The starting design was an antibody Fv modelled against a glutathione S-transferase domain protein, sitting mainly on the target's loops and a short helix.

Target sequence: MAEPIFHCSLLTDWQAAQAAGEYTISTRGRTLAQEGFIHASYAGQVDGVRRRFYADVTEPMVLLRIDPDRLGVPVVPESPPGVDELFPHIYGPVPVTAVVAVTELDPM

Starting design: VH: EVTLKESGPALVKPTQTLTLTCTFSGFSSKVRRIAAGWIRQPPGKALEWLANIEVFDDKNYNPSLKNRLTISKDTSKNQVVLTMTNMDPVDTATYYCARIYDGIFDVWGQGTMVTVSS VL: DIQMTQSPSSLSASVGDRVTITCLASEDIDGYLAWYQQKPGKAPKLLIYATDILLSGVPSRFSGSGSGTDYTLTISSLQPEDFATYYCQQSHSDPTTFGGGTKVEIK

The predicted pose of the binder on its target:
Amino acid sequence: MAEPIFHCSLLTDWQAAQAAGEYTISTRGRTLAQEGFIHASYAGQVDGVRRRFYADVTEPMVLLRIDPDRLGVPVVPESPPGVDELFPHIYGPVPVTAVVAVTELDPM
Amino acid sequence: EVTLKESGPALVKPTQTLTLTCTFSGFSSKVRRIAAGWIRQPPGKALEWLANIEVFDDKNYNPSLKNRLTISKDTSKNQVVLTMTNMDPVDTATYYCARIYDGIFDVWGQGTMVTVSS
Amino acid sequence: DIQMTQSPSSLSASVGDRVTITCLASEDIDGYLAWYQQKPGKAPKLLIYATDILLSGVPSRFSGSGSGTDYTLTISSLQPEDFATYYCQQSHSDPTTFGGGTKVEIK
């Protein structure tokens, strides 16, 4: 398996994806269709993303562990505006079969 | 580095339709992500958001102007186009296009001044 | 629609002063707040997004803070090149909205 990548998700978004067969949420409140890619993280980046963008979320959340070899769409390392760090951007929907583990996230 | 440039007429007569074009250039990757908004600024006044078009053509318009605005894009030309109908002298402004990233405008064109006058 | 009320509309300050500019949202915007700087005759440029993330090249004297409905841009030690108008923008809900701007003049 290639190095896994990770996505922080509301539990309800993951459940909707399981019903639909694919996941299409980029970040809170923005879809793949709007952004053109799904935001993801390398393992060492997960905690920082949680603190910066999800610290105030009280709804149940999960961490999606994604196998890039199962995606069928490009994963492009890119820097967000004002950030020198590269993050994986998934340029297409994530099939539920590409999610190899789902971990519940405790509230921060 | 991605850059944006506005083009269109500098002078428009009242009642005419304004067409503005925003051209993206300088893509460094083979993925050409095009999502843009239009913002105008009357001389000496505040910024006013007009319209957004997202990567897969989801559109959103300023509610006070939505009957006059149409936004579209031609990805084969790296262009986003705004039309605004029934122009009036109060629409005199500098018109900017800007790239959308996570809902914010991270790259701006230089702007184009449009004067509406008889 | 979410209204963004920016204050003050203008201010004058001396070089070295601490300057604060506020934006008040009519609803909770959950930290989806950006700040733009516009110098006379120029396009706006993004300074800060997500409340407190500075773009590369923005001097560290600029900082953002806030939560809920109340957000602040701070310039810790005003410099002559900071003469500009500053705008906030919420991106929490469509339609996206800008504040009315704050013109900062150097004494």

All structures and effects were computational predictions, with no experiment to confirm them. Numbering ran sequentially along each chain, without an antibody scheme.

The heavy-chain loops gathered around target Arg30 through His39, with CDR-H3 also reaching target Pro80 and Pro81. The light chain shared target Pro81 and extended to target Arg28 and Arg52. Each variant was compared with its parent, the best design at that point.

The first variant was heavy-chain p.Val31Thr + light-chain p.Ile53Phe. The CDR-H1 valine had rested on target Tyr91, and the CDR-L2 isoleucine on target Arg52 and Phe53. The prediction was a probable wash. Threonine kept the valine's contact, while phenylalanine traded target Phe53 for Val83, suggesting an even exchange of nonpolar surface.

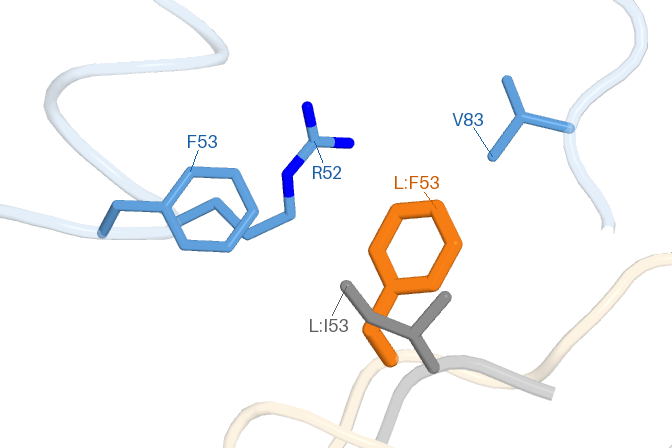
Light-chain p.Ile53Phe, with the old side chain gray, the new one orange, and target Arg52, Phe53 and Val83 blue. Throughout, dashed lines are the polar contacts of just the one model drawn; some don't hold up in repeat predictions, and the text doesn't count them.

In heavy-chain p.Asp106Gly + light-chain p.Tyr32Thr, the CDR-H3 aspartate had lain against target Pro81, and the CDR-L1 tyrosine had grazed target Arg28. With these substitutions, binding was predicted to be severely compromised. The complex could not be placed reliably, so no new contacts were available to explain the loss.

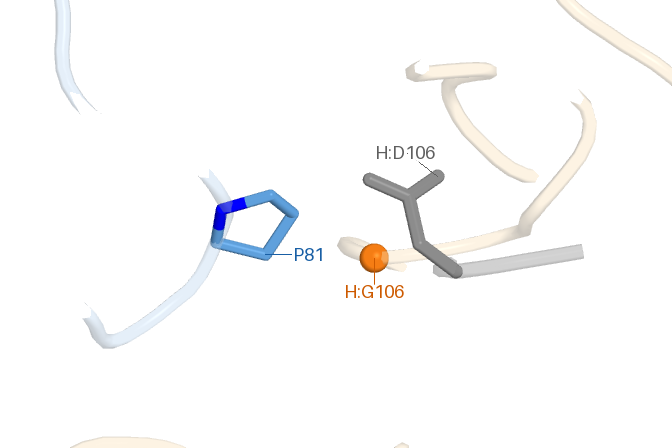
Heavy-chain p.Asp106Gly beside target Pro81.

Heavy-chain p.Val55His + p.Tyr101Trp replaced a CDR-H2 valine lying along target Gln34 to Gly36 and a CDR-H3 tyrosine touching target Phe37, Pro80 and Pro81. Relative to the parent, modelled complex formation seemed unaffected. Histidine met target Tyr91, and tryptophan kept the prolines, which offer good surfaces for aromatic rings. Heavy-chain Arg33 left target Glu35 and Phe37 for Tyr91, so gains may have balanced losses.

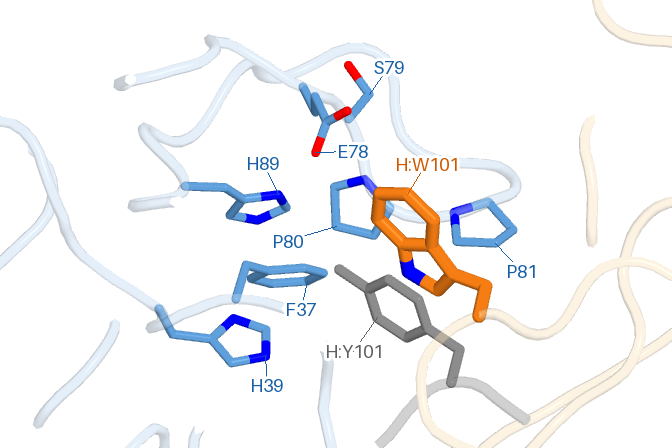
Heavy-chain p.Tyr101Trp among target Phe37, Pro80, Pro81 and His89.

Heavy-chain p.Tyr101Asn + light-chain p.Ser56Asn changed the same tyrosine and a CDR-L2 serine that had skimmed target Gly82. The computed result was a probable large impairment. The Fv adopted a different pose, with heavy-chain Asn101 hydrogen bonding to target Ser79 and the Pro80 backbone, and light-chain Asn56 finding no lasting partner. These polar bonds may have been poor compensation for the ring's packing.

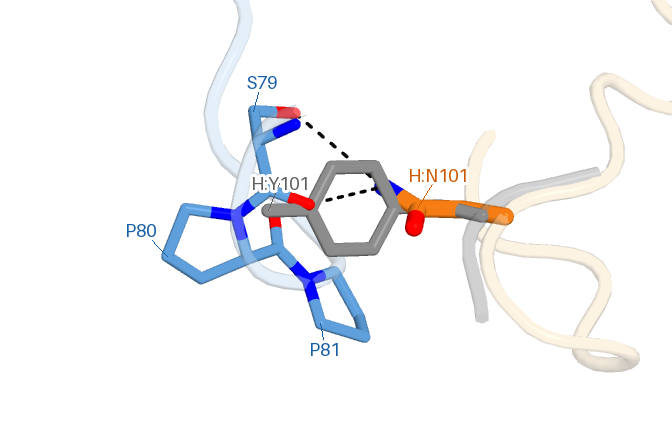
Heavy-chain p.Tyr101Asn near target Ser79, Pro80 and Pro81, with the old binder laid onto the new pose.

In heavy-chain p.Gly103Arg + light-chain p.Tyr49Trp, the CDR-H3 glycine had scarcely reached target Arg30 and Glu35. The framework tyrosine had leaned on target Pro81 and hydrogen bonded to its backbone. Binding was predicted to improve, and this variant became the parent. Arginine packed against target Arg30 and Gln34 and took over the salt bridge to target Glu35 from heavy-chain Arg33. Tryptophan kept the backbone bond and also covered target Pro80. The added packing plausibly outweighed repulsion from target Arg30, though neither substitution was tested alone.

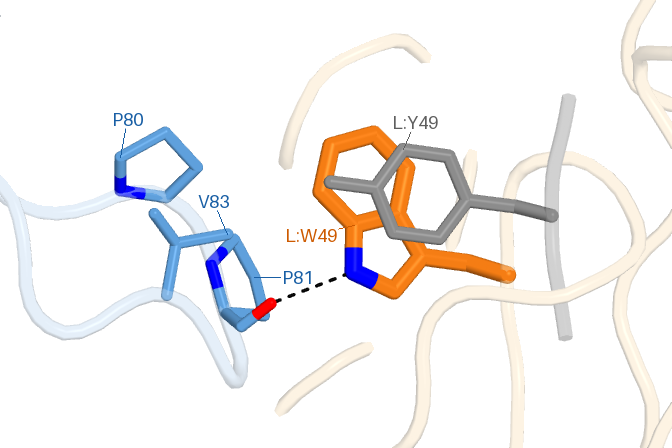
Light-chain p.Tyr49Trp beside target Pro80, Pro81 and Val83.

Heavy-chain p.Asp102Glu + light-chain p.Ile53Phe came next. The CDR-H3 aspartate had hydrogen bonded to target His39 near acidic Glu35, and the isoleucine had touched target Arg52. Against the parent, the pair seemed to strongly disfavor modelled complex formation. Those contacts persisted, but glutamate now pressed on target Glu35, and light-chain Asp30 lost its salt bridge to target Arg28. Crowding of negative charges was a likely contributor.

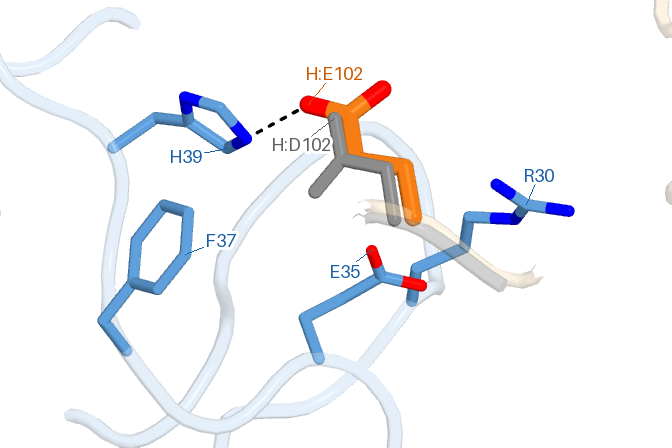
Heavy-chain p.Asp102Glu among target Arg30, Glu35, Phe37 and His39.

Heavy-chain p.Arg103Gly + light-chain p.Tyr32Arg replaced the arginine paired with target Glu35 and a tyrosine now resting on target Arg30. The prediction was a probable impairment. Light-chain Arg32 hydrogen bonded to the backbone of target Arg28, but glycine hardly met the target. Heavy-chain Arg33 returned to target Glu35, apparently without making up the difference.

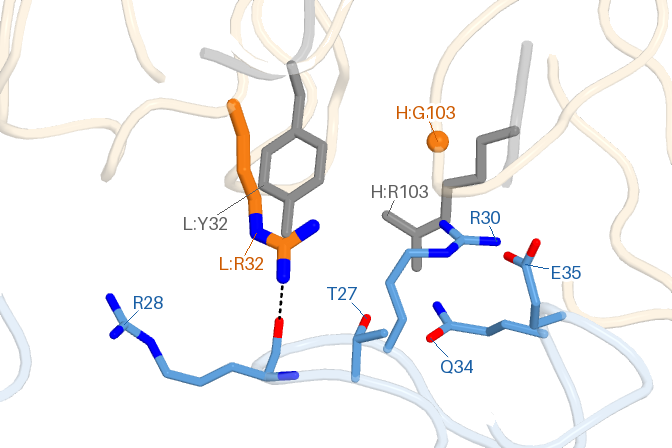
Heavy-chain p.Arg103Gly + light-chain p.Tyr32Arg near target Arg28, Arg30, Gln34 and Glu35.

In heavy-chain p.Glu54Tyr + light-chain p.Trp49Tyr, the CDR-H2 glutamate had touched target Gln34, and the tryptophan had covered target Pro80 and Pro81. With both replaced, binding was expected to be badly compromised. No dependable pose emerged, leaving the cause unresolved.

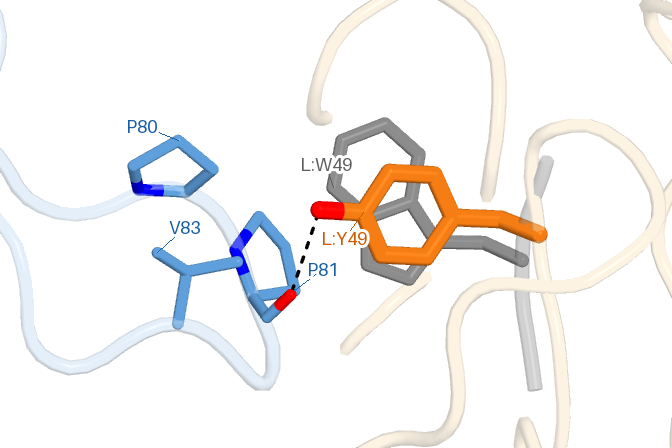
Light-chain p.Trp49Tyr beside target Pro80, Pro81 and Val83.

Heavy-chain p.Tyr101Val + p.Asp102His altered the tyrosine set among target Phe37, Pro80, Pro81 and His89, and the aspartate bonded to target His39. Relative to the parent, predicted complex formation seemed unchanged. Valine retained only target Pro81, while histidine picked up Phe37 and Pro80. The neighboring ring may thus have stood in for the tyrosine while also removing an acid near target Glu35.

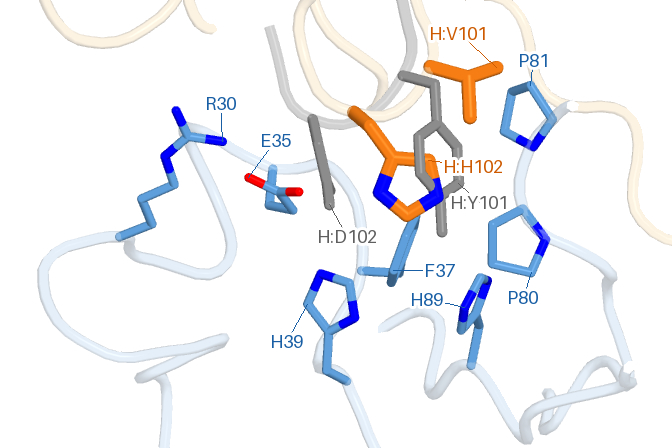
Heavy-chain p.Tyr101Val + p.Asp102His among target Glu35, Phe37, His39, Pro80 and Pro81.

Heavy-chain p.Asp102Gly + light-chain p.Tyr32Arg changed that aspartate and the tyrosine on target Arg30. The computed outcome was a probable impairment. Glycine's backbone hydrogen bonded to target Arg30 and Glu35, while the new arginine sat near positively charged target Arg28. Heavy-chain contacts with target Tyr91 and Ala33 were lost. A looser loop, charge repulsion or both could have been responsible.

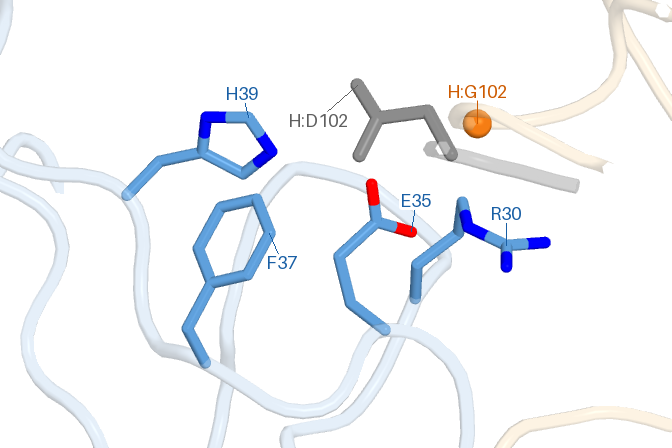
Heavy-chain p.Asp102Gly among target Arg30, Glu35, Phe37 and His39.

Light-chain p.Trp49Tyr + p.Thr96Ser replaced the tryptophan on the target prolines and a CDR-L3 threonine with no persistent target contact. Binding was predicted to be compromised. Serine likewise found no partner, and tyrosine held target Pro81 but missed Pro80. The smaller ring was the likelier cause, although an indirect effect of serine remained possible.

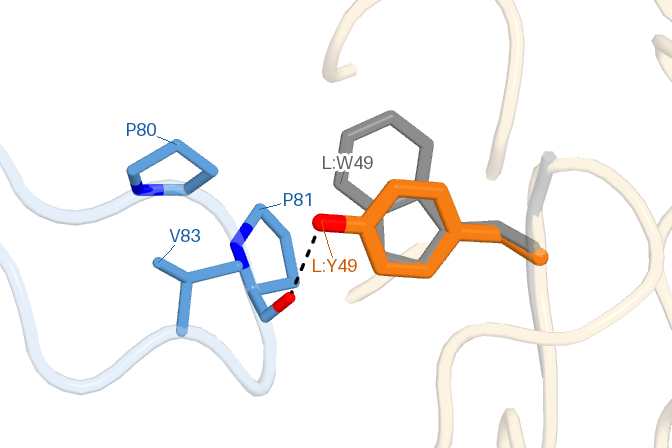
Light-chain p.Trp49Tyr near target Pro80, Pro81 and Val83.

In heavy-chain p.Arg103Trp + light-chain p.Ile53Gln, the arginine had engaged target Arg30, Gln34 and Glu35, and the isoleucine target Arg52. Compared with the parent, the pair seemed to disfavor modelled complex formation. The pose shifted, with tryptophan touching only target Arg30 and glutamine meeting target Arg52 and Phe53. Bulk apparently could not replace arginine's reach and charge.

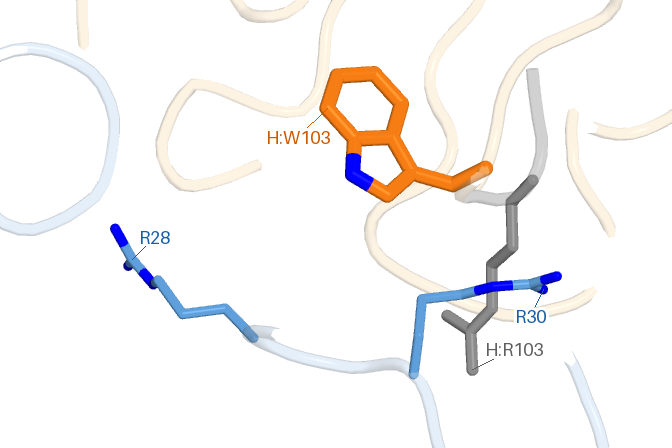
Heavy-chain p.Arg103Trp near target Arg28 and Arg30, with the old binder laid onto the new pose.

Heavy-chain p.Glu54Met + light-chain p.Tyr32Arg changed the glutamate on target Gln34 and the tyrosine on target Arg30. The prediction was a probable improvement, and both were carried forward. Methionine lay along target Gln34 and Glu35, while arginine bonded to the target Arg28 backbone despite nearby Arg30. Because the same arginine had appeared in impaired variants, a flexible, neutral side chain beside target Glu35 was a plausible source of the gain, though its effect was not isolated.

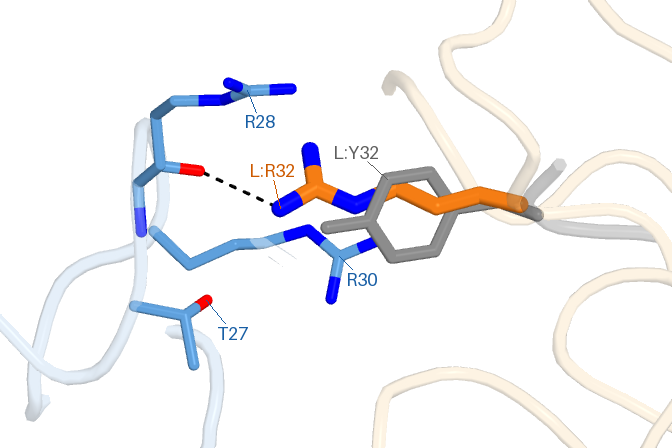
Light-chain p.Tyr32Arg beside target Thr27, Arg28 and Arg30.

In heavy-chain p.Lys30Ser + p.Asp102Ser, the CDR-H1 lysine had made no lasting target contact, and the aspartate had bonded to target His39 beside Glu35. Binding was expected to improve, and this variant became the parent. Heavy-chain Ser30 remained unengaged, while Ser102 hydrogen bonded to target Glu35. Turning a repulsion into a hydrogen bond, without glycine's flexibility, may have contributed.

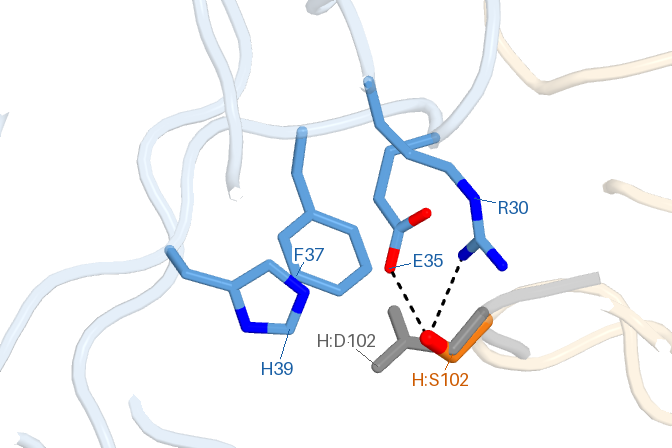
Heavy-chain p.Asp102Ser among target Arg30, Glu35, Phe37 and His39.

Heavy-chain p.Ser102Glu + light-chain p.Trp49Tyr replaced the serine bonded to target Glu35 and the tryptophan over the target prolines. Relative to the parent, modelled complex formation seemed strongly disfavored. Glutamate bonded to target His39 but restored negative charge beside Glu35, and tyrosine again missed target Pro80. The penalties probably added together.

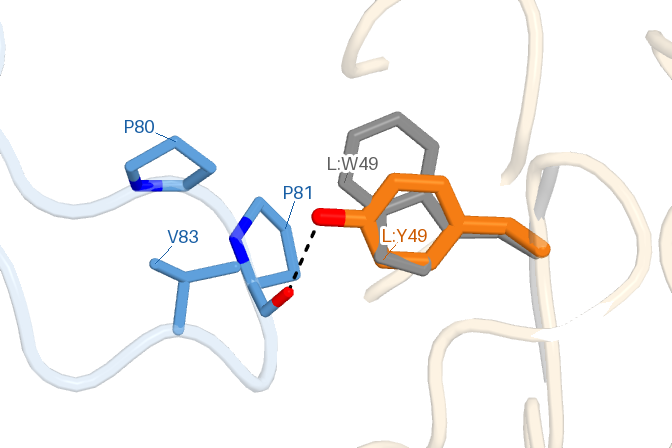
Light-chain p.Trp49Tyr with target Pro80, Pro81 and Val83.

In heavy-chain p.Tyr101Leu + light-chain p.Arg32Thr, the tyrosine had spanned target Phe37, Pro80, Pro81 and His89, and the arginine had bonded to the target Arg28 backbone. The computed result was a probable large impairment. Leucine kept only target Pro81, threonine had no stable partner, and heavy-chain Ser102 lost its bond to target Glu35. Unlike the earlier valine, leucine had no neighboring histidine to fill in, which may have mattered.

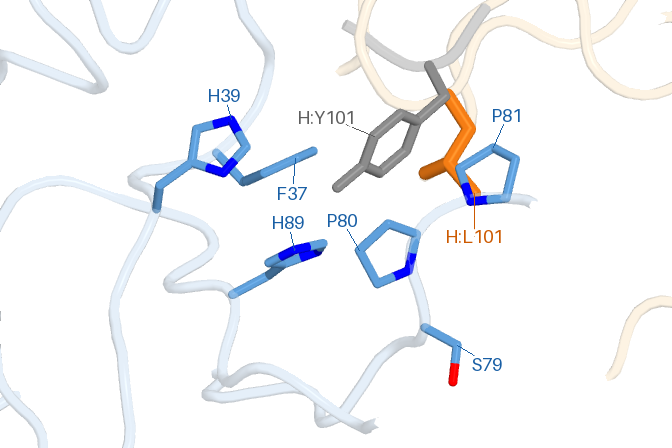
Heavy-chain p.Tyr101Leu among target Phe37, Pro80, Pro81 and His89.

The best design overall carried heavy-chain p.Lys30Ser + p.Glu54Met + p.Asp102Ser + p.Gly103Arg and light-chain p.Tyr32Arg + p.Tyr49Trp. Its interface was confidently modelled, and its predicted binding was far better than the starting design's.

Final design: VH: EVTLKESGPALVKPTQTLTLTCTFSGFSSSVRRIAAGWIRQPPGKALEWLANIMVFDDKNYNPSLKNRLTISKDTSKNQVVLTMTNMDPVDTATYYCARIYSRIFDVWGQGTMVTVSS VL: DIQMTQSPSSLSASVGDRVTITCLASEDIDGRLAWYQQKPGKAPKLLIWATDILLSGVPSRFSGSGSGTDYTLTISSLQPEDFATYYCQQSHSDPTTFGGGTKVEIK

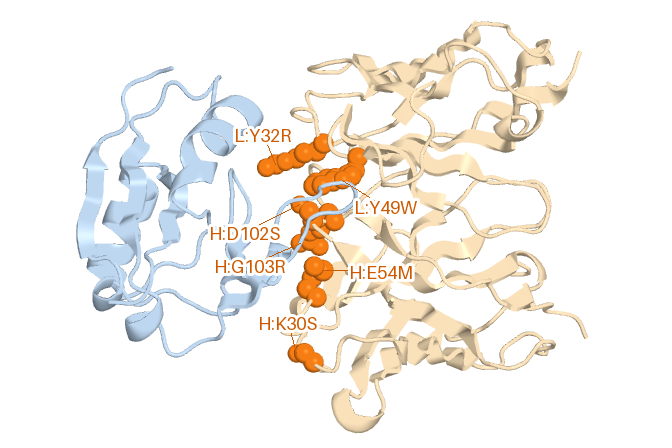
The final complex, with the target pale blue, the binder pale orange, and side chains differing from the start as orange spheres.

The predictions favored aromatic cover over target Pro80 and Pro81, supplied by light-chain Trp49 and heavy-chain Tyr101, the latter also reaching target Phe37 and His89. Around target Gln34 and Glu35, they favored a flexible neutral residue at heavy-chain 54, a small hydrogen bond donor at 102 and arginine at 103, which in the final model bonded to the target Gln34 backbone. Heavy-chain Arg33, Val55 and Phe56 covered target Tyr91, and light-chain Asp30 and Asp52 paired with target Arg28 and Arg52, respectively. Light-chain Arg32 accompanied a gain only alongside heavy-chain Met54.

The predictions disfavored glutamate or glycine at heavy-chain 102, glycine or tryptophan at 103, and losing the ring at 101 without a replacement nearby. They also disfavored threonine at light-chain 32 and a return to tyrosine at light-chain 49. Since all substitutions came in pairs, each single-position preference remained an inference.